# Designing a nanobody against a deazaflavin-dependent oxidoreductase

The target was a bacterial deazaflavin-dependent oxidoreductase of the nitroreductase family.

Target sequence: MSDWNAQVIAEFRANGGKVGGPFEGAPMIIVHAVGAKTGAVREVPLVYLPEDDGTMVIIASAGGAPKHPAWYHNLKANPRIEVEVGTERFAVTAEEIRDEERDLLWERIVAWRPGFGEYQEKTDRIIPLFRLT

Starting nanobody, numbered sequentially like the target: QVQLQESGGGLVQAGGSLRLSCVASGRTIRFRVMVWFRQAPGKERKFVAAIIGSGTSYAESVKGRFTISRDNAKNTVHLQMNSLKPEDTAVYYCHSQYAFGEEEYWGKGTQVTVSS

Computed backbone of the complex, before any changes:
Amino acid sequence: MSDWNAQVIAEFRANGGKVGGPFEGAPMIIVHAVGAKTGAVREVPLVYLPEDDGTMVIIASAGGAPKHPAWYHNLKANPRIEVEVGTERFAVTAEEIRDEERDLLWERIVAWRPGFGEYQEKTDRIIPLFRLT
Amino acid sequence: QVQLQESGGGLVQAGGSLRLSCVASGRTIRFRVMVWFRQAPGKERKFVAAIIGSGTSYAESVKGRFTISRDNAKNTVHLQMNSLKPEDTAVYYCHSQYAFGEEEYWGKGTQVTVSS
């Protein structure tokens, strides 16, 4: 319970969706992922890439961990979810971005925040991306 | 598996300093969020400081007095604690996770006691 995610979420909610420190200036989102087996909701704070059309891209990097994060599997199973951005909470649908579109977008993500490239270098899995619409 | 060993706790007078260390084994800390928490008797664990990459975060009650740092070559995180107050008395726990909640590990804690 007293983990880093809880601290990030508390700061997000207290400050209109902003989180300082290592996330200073980064666009932040809370994803309410629905458990694939249990149906239990898990709140996951993430950095997202905003798109010009109002959609958002989230990155299943998990800091370069060798396996996809649990929320990846939950979003594949339960793609209709709620998110928090700023002070707003609303529904979106998550769709995995694949193939050439994924690779082009990945290049933009790494140019925007090079640390994601370091995460990919650490792991053999191809880091998945989701578009939230 | 990550194992975390804290050290550097002890008894110190108010206004004094201590330096805590947390040595990690089993996995490099380079890509992990490393966090210090503390727990006073009968109270819930509270966030103290975190480091990920070059970024740091501090609880308001310790900002300006505590500094978190890491030595990736020694797989070690430090908490430099200056201007200690009796209210800093607690067991201090080292915590490790990948960003946003994956593979969490906890140390066993080290006692810090600040006398007036």

Every structure and binding outcome here was computed, and nothing was measured experimentally.

## The CDR3 loop

The first mutant had isoleucine in place of Tyr98, in the binder's CDR3. The starting design had no reliable pose, so the tyrosine had no assignable contacts. The mutant ranked lower and did not dock convincingly either, leaving no structural explanation.

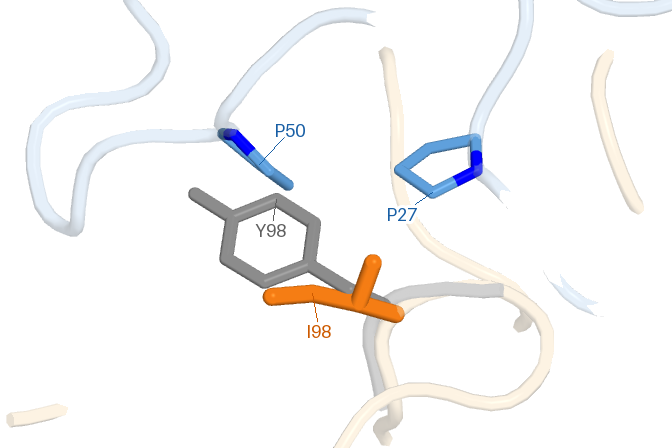
Isoleucine in place of Tyr98, with the old side chain gray, the new one orange and target residues Pro27 and Pro50 blue. Throughout, dashed lines are the polar contacts of just the one model drawn; the description keeps to bonds found in a majority of the models.

Next came tryptophan in place of the binder's Phe100, whose partners were likewise unknown. Predicted affinity decreased. With the larger ring the complex remained unresolved, so contacts could not account for the drop.

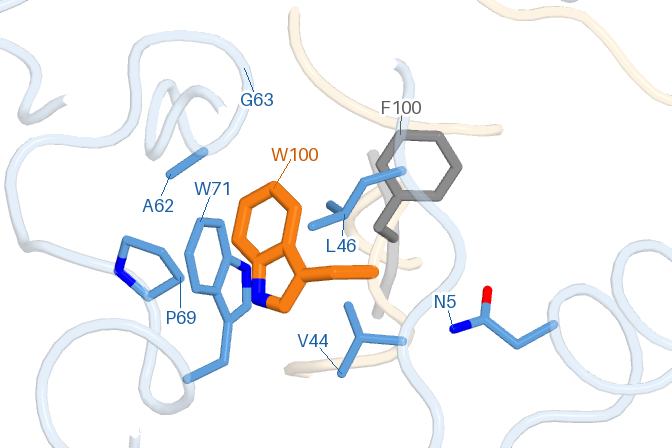
Tryptophan in place of Phe100, with target residues Asn5, Val44, Leu46 and Trp71.

Between those positions, leucine was tried in place of Ala99, which also had no known partners. The modelled interface improved greatly, and this mutant became the working design. A well-defined pose appeared, with Leu99 against the target's Trp4 and Phe23. The longer hydrophobic side chain probably filled space beside these rings that alanine's methyl group could not reach.

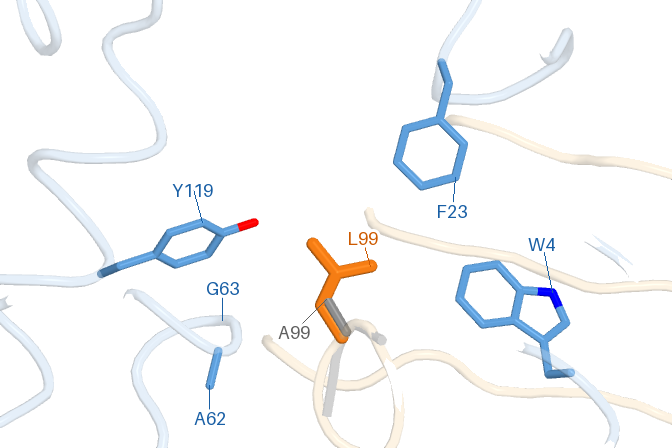
Leucine in place of Ala99, with target residues Trp4, Phe23 and Tyr119.

In that pose, the binder's Tyr98 rested on the target's Ala65 and Pro66 and hydrogen-bonded to its Lys122. With arginine in place of Tyr98, predicted affinity fell sharply. The pose was lost. An aromatic ring suits the nonpolar face of a proline, whereas arginine likely packed less well and brought positive charge toward the lysine.

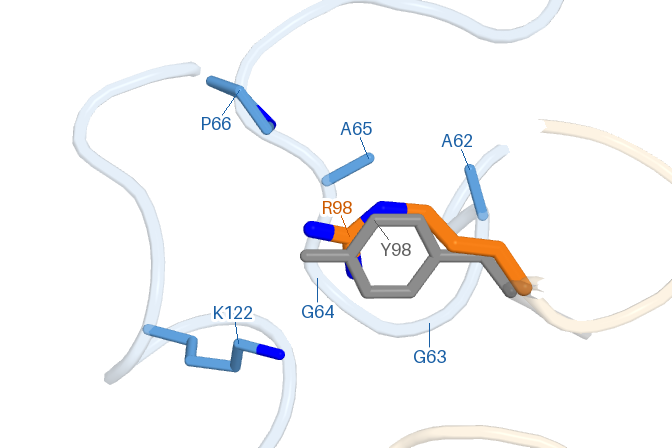
Arginine in place of Tyr98, with target residues Ala65, Pro66 and Lys122.

The following mutant put isoleucine in place of Phe100. The phenylalanine lay against the target's Trp4, Phe23, Pro45 and Leu46, and its backbone hydrogen-bonded to the target's Asn5. This design ranked far lower and had no dependable pose. Isoleucine is hydrophobic too, but its short, branched shape probably could not span the same surface.

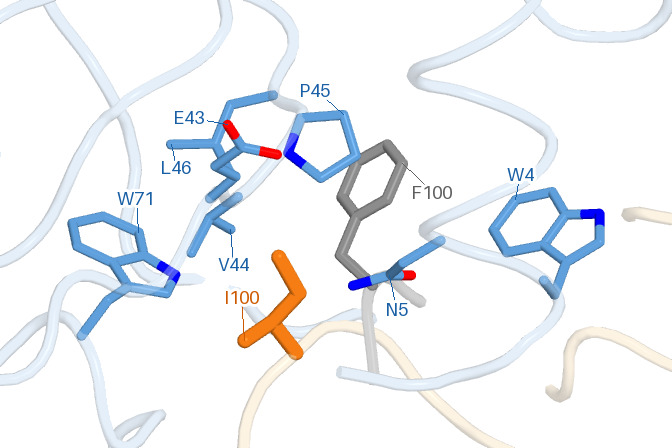
Isoleucine in place of Phe100, with target residues Trp4, Asn5, Pro45 and Leu46.

Tyrosine in place of Phe100 added only a hydroxyl to the ring in that hydrophobic pocket. The mutation was expected to hurt badly, and no convincing complex formed. The pocket may have lacked room for the hydroxyl, or a partner to repay the cost of burying it.

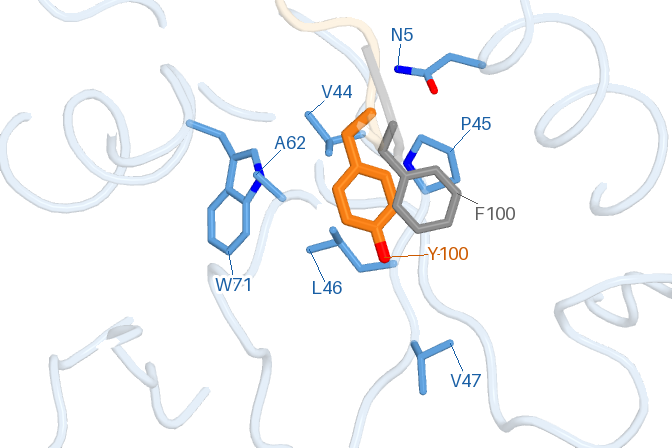
Tyrosine in place of Phe100, with target residues Pro45, Leu46 and Val47.

Leucine in place of Phe100 offered the same pocket an aliphatic side chain that branches farther from the backbone. The modelled interface deteriorated severely, again leaving no settled pose. Taken together, the substitutions suggested that the site needed phenylalanine's particular size and flatness as well as its hydrophobicity.

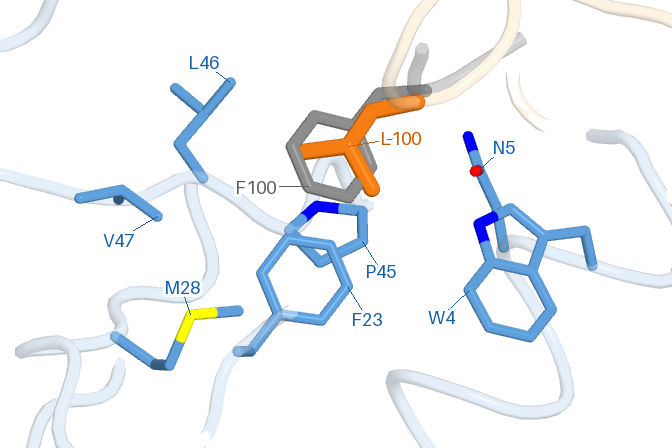
Leucine in place of Phe100, with target residues Trp4, Phe23, Pro45 and Leu46.

## CDR2 and CDR1

In CDR2, the binder's Ile52 touched the target's Trp4, Pro22 and Phe23. Methionine in place of Ile52 lowered predicted affinity. It still reached Pro22 and Phe23 but lost Trp4, suggesting that a compact, branched side chain held the tryptophan better than a flexible one.

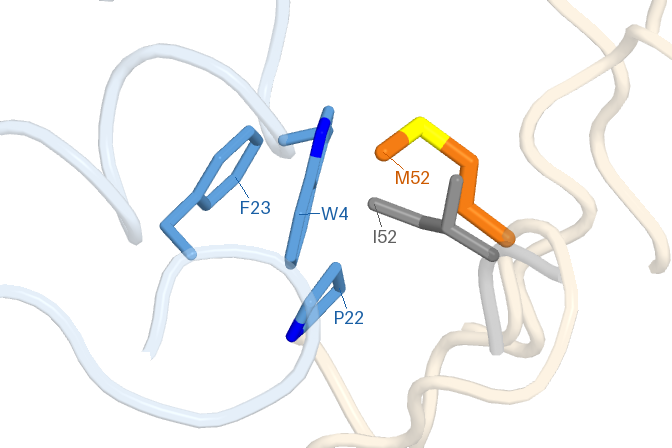
Methionine in place of Ile52, with target residues Trp4, Pro22 and Phe23.

The next mutant combined leucine in place of Phe31, in CDR1, with valine in place of Ile52. Phe31 had leaned on the target's Tyr119 and Lys122, and Ile52 on its Trp4, Pro22 and Phe23. The pair ranked higher, and both mutations entered the working design.

Leu31 kept the old partners and added the target's Glu118, while Val52 held Trp4 and Pro22 but gave up Phe23. The binder's Arg30 gained a salt bridge with Glu118, and its Tyr98 lost the hydrogen bond to Lys122. Smaller side chains may have let CDR1 settle against this target helix, though neither mutation could be credited separately.

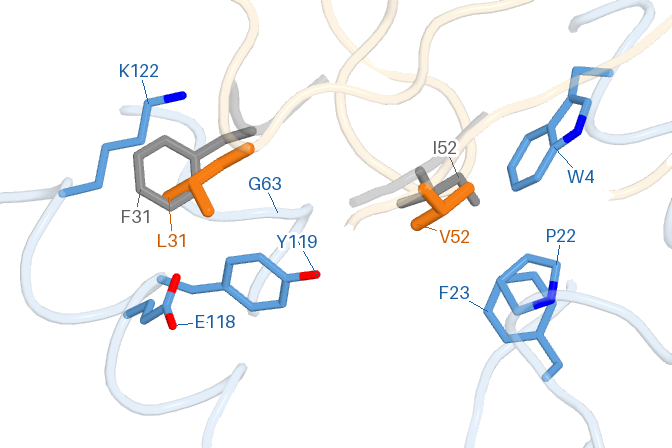
Leucine in place of Phe31 and valine in place of Ile52, with target residues Trp4, Pro22, Glu118, Tyr119 and Lys122.

Glutamate in place of Arg32 reversed the charge of a CDR1 residue that had no consistent target contact. Predicted affinity increased, and the mutation was carried forward. Glu32 formed a salt bridge with the target's Lys122, plausibly turning repulsion into attraction.

CDR3 contacts shifted too. The backbone of Gly101 gained a hydrogen bond to the target's Asn5, and Glu104 gained one to the backbone of the target's Asp3, despite their like charges. The binder's Glu102 lost its bond to the backbone of the target's Ala70.

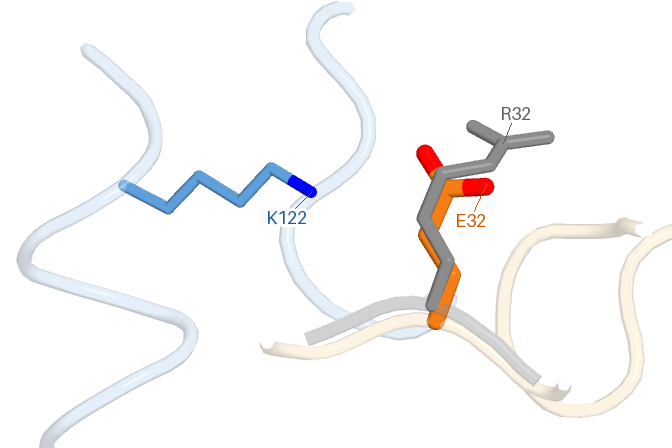
Glutamate in place of Arg32, with target residue Lys122.

## Across the three binding loops

Arginine in place of Gly55, in CDR2, was paired with asparagine in place of Phe100. The glycine only grazed the target's Pro22, while the phenylalanine sat among its Trp4, Val8, Phe23, Pro45 and Leu46. The mutant ranked far lower and could not be placed reliably. A small polar residue in the hydrophobic pocket was the likely cause, given the earlier results there, but the arginine's effect was not isolated.

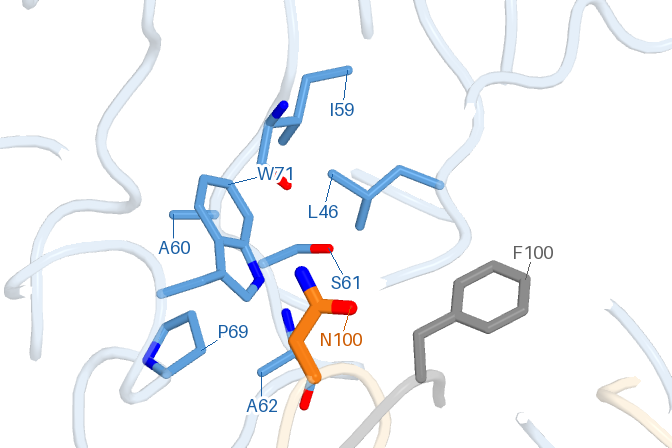
Asparagine in place of Phe100, with target residues Leu46, Ala62, Pro69 and Trp71.

Another mutant carried arginine in place of Val35, which touched the target's Trp4, and arginine in place of Tyr98, which covered its Ala65 and Pro66. Predicted affinity dropped steeply, and the pose dissolved. Arg98 had already been enough to do this alone. A long, charged residue probably also fitted poorly in valine's space, although this pair could not establish that.

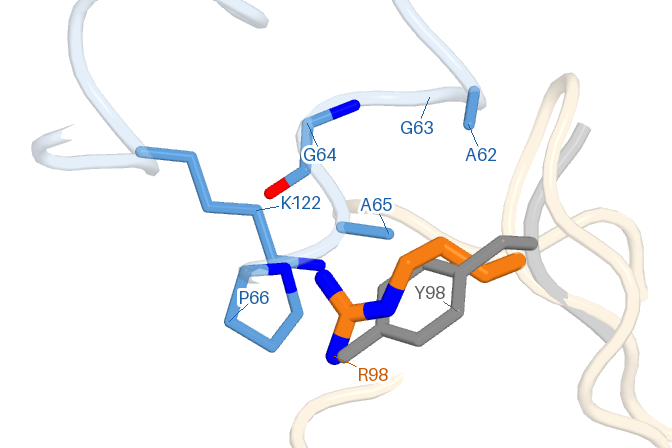
Arginine in place of Tyr98, with target residues Ala65, Pro66 and Lys122.

Aspartate in place of Glu32 shortened the side chain that formed the salt bridge to the target's Lys122. The ranking was essentially unchanged, so the working design kept glutamate. Asp32 made only marginal contact with the lysine, while the backbone of the binder's Phe100 regained its hydrogen bond to the target's Asn5. That bond may have compensated, or having negative instead of positive charge near Lys122 may have mattered more than the bridge itself.

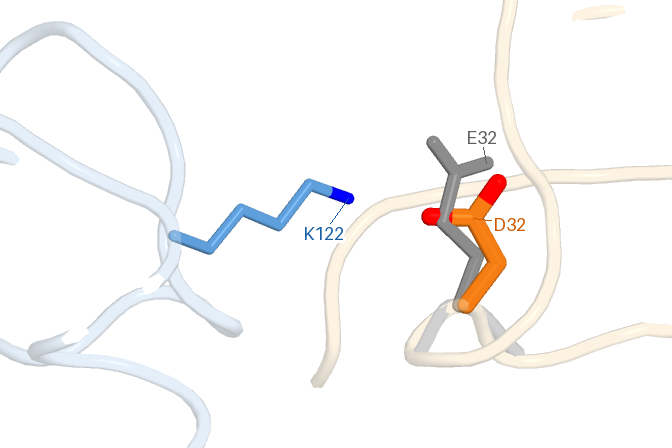
Aspartate in place of Glu32, with target residue Lys122.

Aspartate in place of Thr28, in CDR1, came with tyrosine in place of His95, at the base of CDR3. The old residues just brushed the target's Lys122 and Trp4, respectively. Together the mutations were expected to hurt. Asp28 stayed at the fringe of the lysine, while Tyr95 packed against Trp4 and hydrogen-bonded to its backbone. These added contacts did not explain the decline, and neither mutation could be singled out.

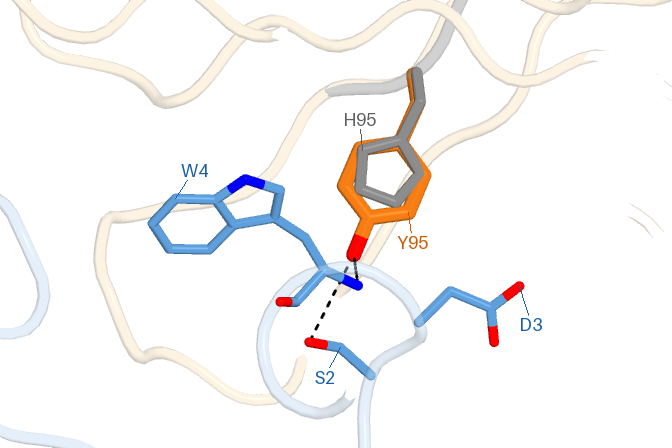
Tyrosine in place of His95, with target residues Ser2, Asp3 and Trp4.

## Facing the target's N-terminal helix and Pro22 loop

The binder's Gln97 hydrogen-bonded to the target's Ser2 and Asn5 and lay against its Trp4. With isoleucine in place of Gln97, the modelled interface deteriorated greatly. Ile97 retained the Trp4 contact but could make neither hydrogen bond.

Elsewhere, the binder's Phe37, Phe100 and Glu104 lost their respective contacts with the target's Trp4, Val8 and Asp3. The binder's Leu99 gained a backbone hydrogen bond with the target's Gly63, and its Glu102 reached the target's Pro69 and Ala70. The glutamine's amide had probably been keeping the N-terminal helix seated.

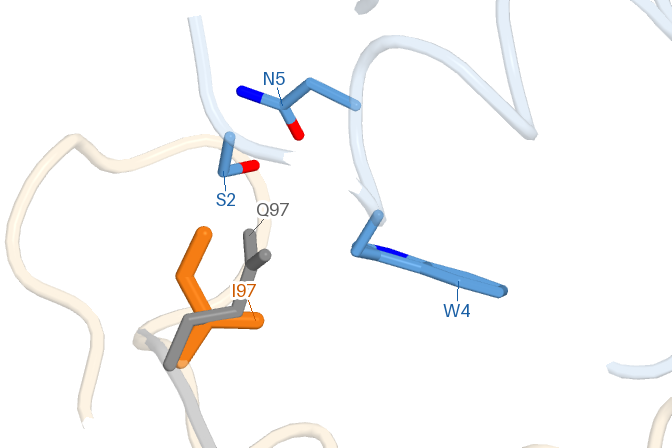
Isoleucine in place of Gln97, with target residues Ser2, Trp4 and Asn5.

Tryptophan in place of Glu32 was combined with histidine in place of Ser57, in CDR2. The glutamate had paired with the target's Lys122, and the serine had skimmed its Gly21 and Pro22. This mutant ranked far lower, with no trustworthy pose. Lost charge complementarity or crowding by either new ring could have been responsible.

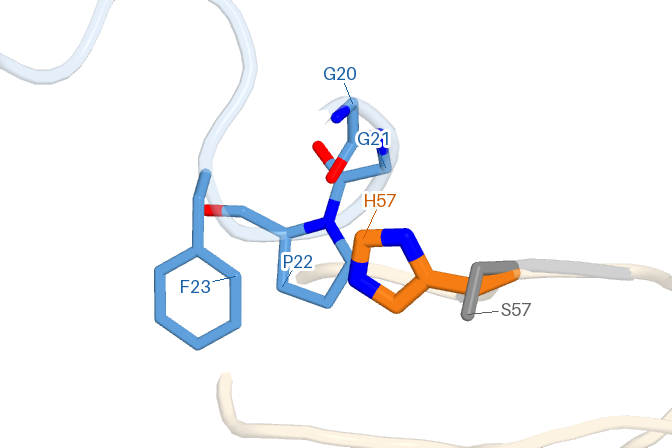
Histidine in place of Ser57, with target residues Gly21, Pro22 and Phe23.

The next mutant had isoleucine in place of Val52 and proline in place of Gly101. The valine contacted the target's Trp4 and Pro22, and the glycine's backbone bonded to its Asn5. Predicted affinity decreased greatly, and docking became uncertain. Ile52 had been compatible with an earlier pose, so proline was the likelier cause: it lacks a backbone NH and restricts how a loop can turn.

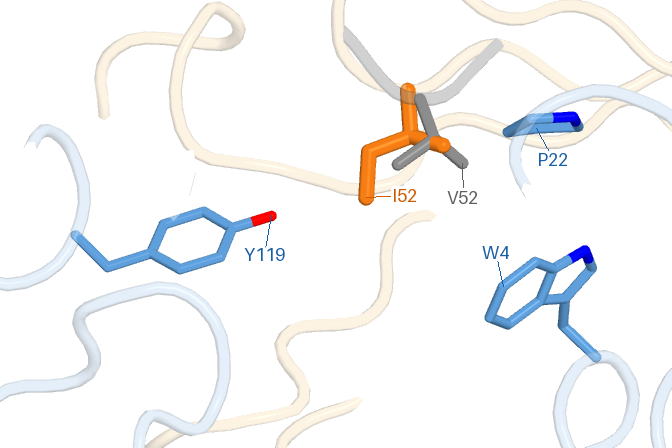
Isoleucine in place of Val52, with target residues Trp4, Pro22 and Tyr119.

Histidine in place of Gln97 put a polar ring where the amide had linked the target's Ser2 and Asn5, beside its Trp4. The mutation was expected to hurt considerably. His97 touched Ser2 and Trp4 and kept the hydrogen bond to Ser2, but not the one to Asn5. As with isoleucine, the binder's Phe37, Phe100 and Glu104 lost contacts along the helix, while its Leu99 and Glu102 gained contacts with the target's Gly63 and Ala70. Both replacements thus pointed to the importance of glutamine's reach to Asn5.

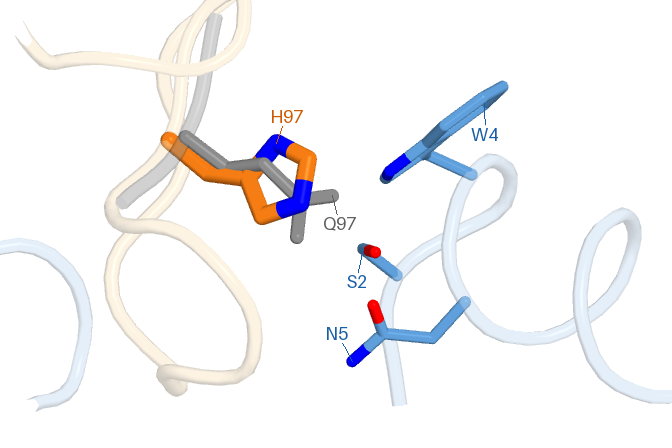
Histidine in place of Gln97, with target residues Ser2, Trp4 and Asn5.

## What this target wants

The best design carried leucine in place of Phe31, glutamate in place of Arg32, valine in place of Ile52 and leucine in place of Ala99. It ranked far above the start and had a confidently predicted interface.

Final sequence: QVQLQESGGGLVQAGGSLRLSCVASGRTIRLEVMVWFRQAPGKERKFVAAIVGSGTSYAESVKGRFTISRDNAKNTVHLQMNSLKPEDTAVYYCHSQYLFGEEEYWGKGTQVTVSS

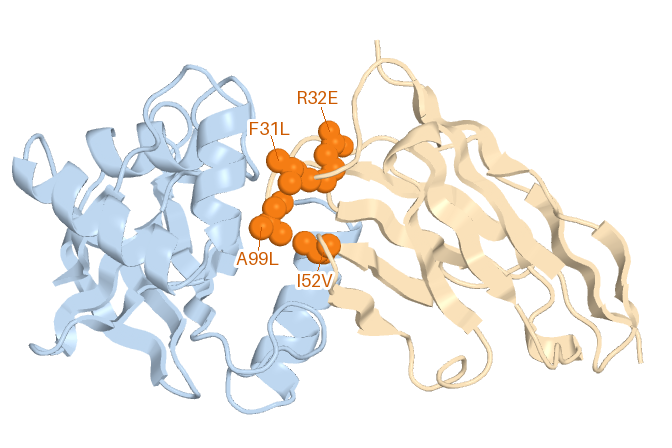
The final complex, with the target pale blue, the binder pale orange and side chains that differ from the start as orange spheres.

The predictions favor a hydrophobic cradle for the target's Trp4, built from the binder's Val33, Val35, Phe37, Phe47, Val52, Leu99 and Phe100. Leucine at 99, which also reached the target's Phe23 and Tyr119, brought the largest predicted gain. Position 100 appeared to need phenylalanine, position 98 tyrosine against the target's Ala65 and Pro66, and position 52 a compact, branched side chain.

Around this core, the models favor glutamine at 97 for hydrogen bonds to the target's Ser2 and Asn5, and probably a flexible glycine at 101. On the helix bearing the target's Glu118 and Lys122, they favor the binder's Arg30, Leu31 and either acidic residue at 32. Salt bridges from the binder's Arg45 to the target's Asp3, and from its Glu102 to the target's Arg42, completed the modelled rim but were not tested by mutation.

The predictions argue against positive charge near the target's Lys122, methionine at binder position 52, and even conservative replacements of Gln97 or Phe100. They favor side chains that match each site in shape and polarity, since extra contacts alone did not ensure a higher rank.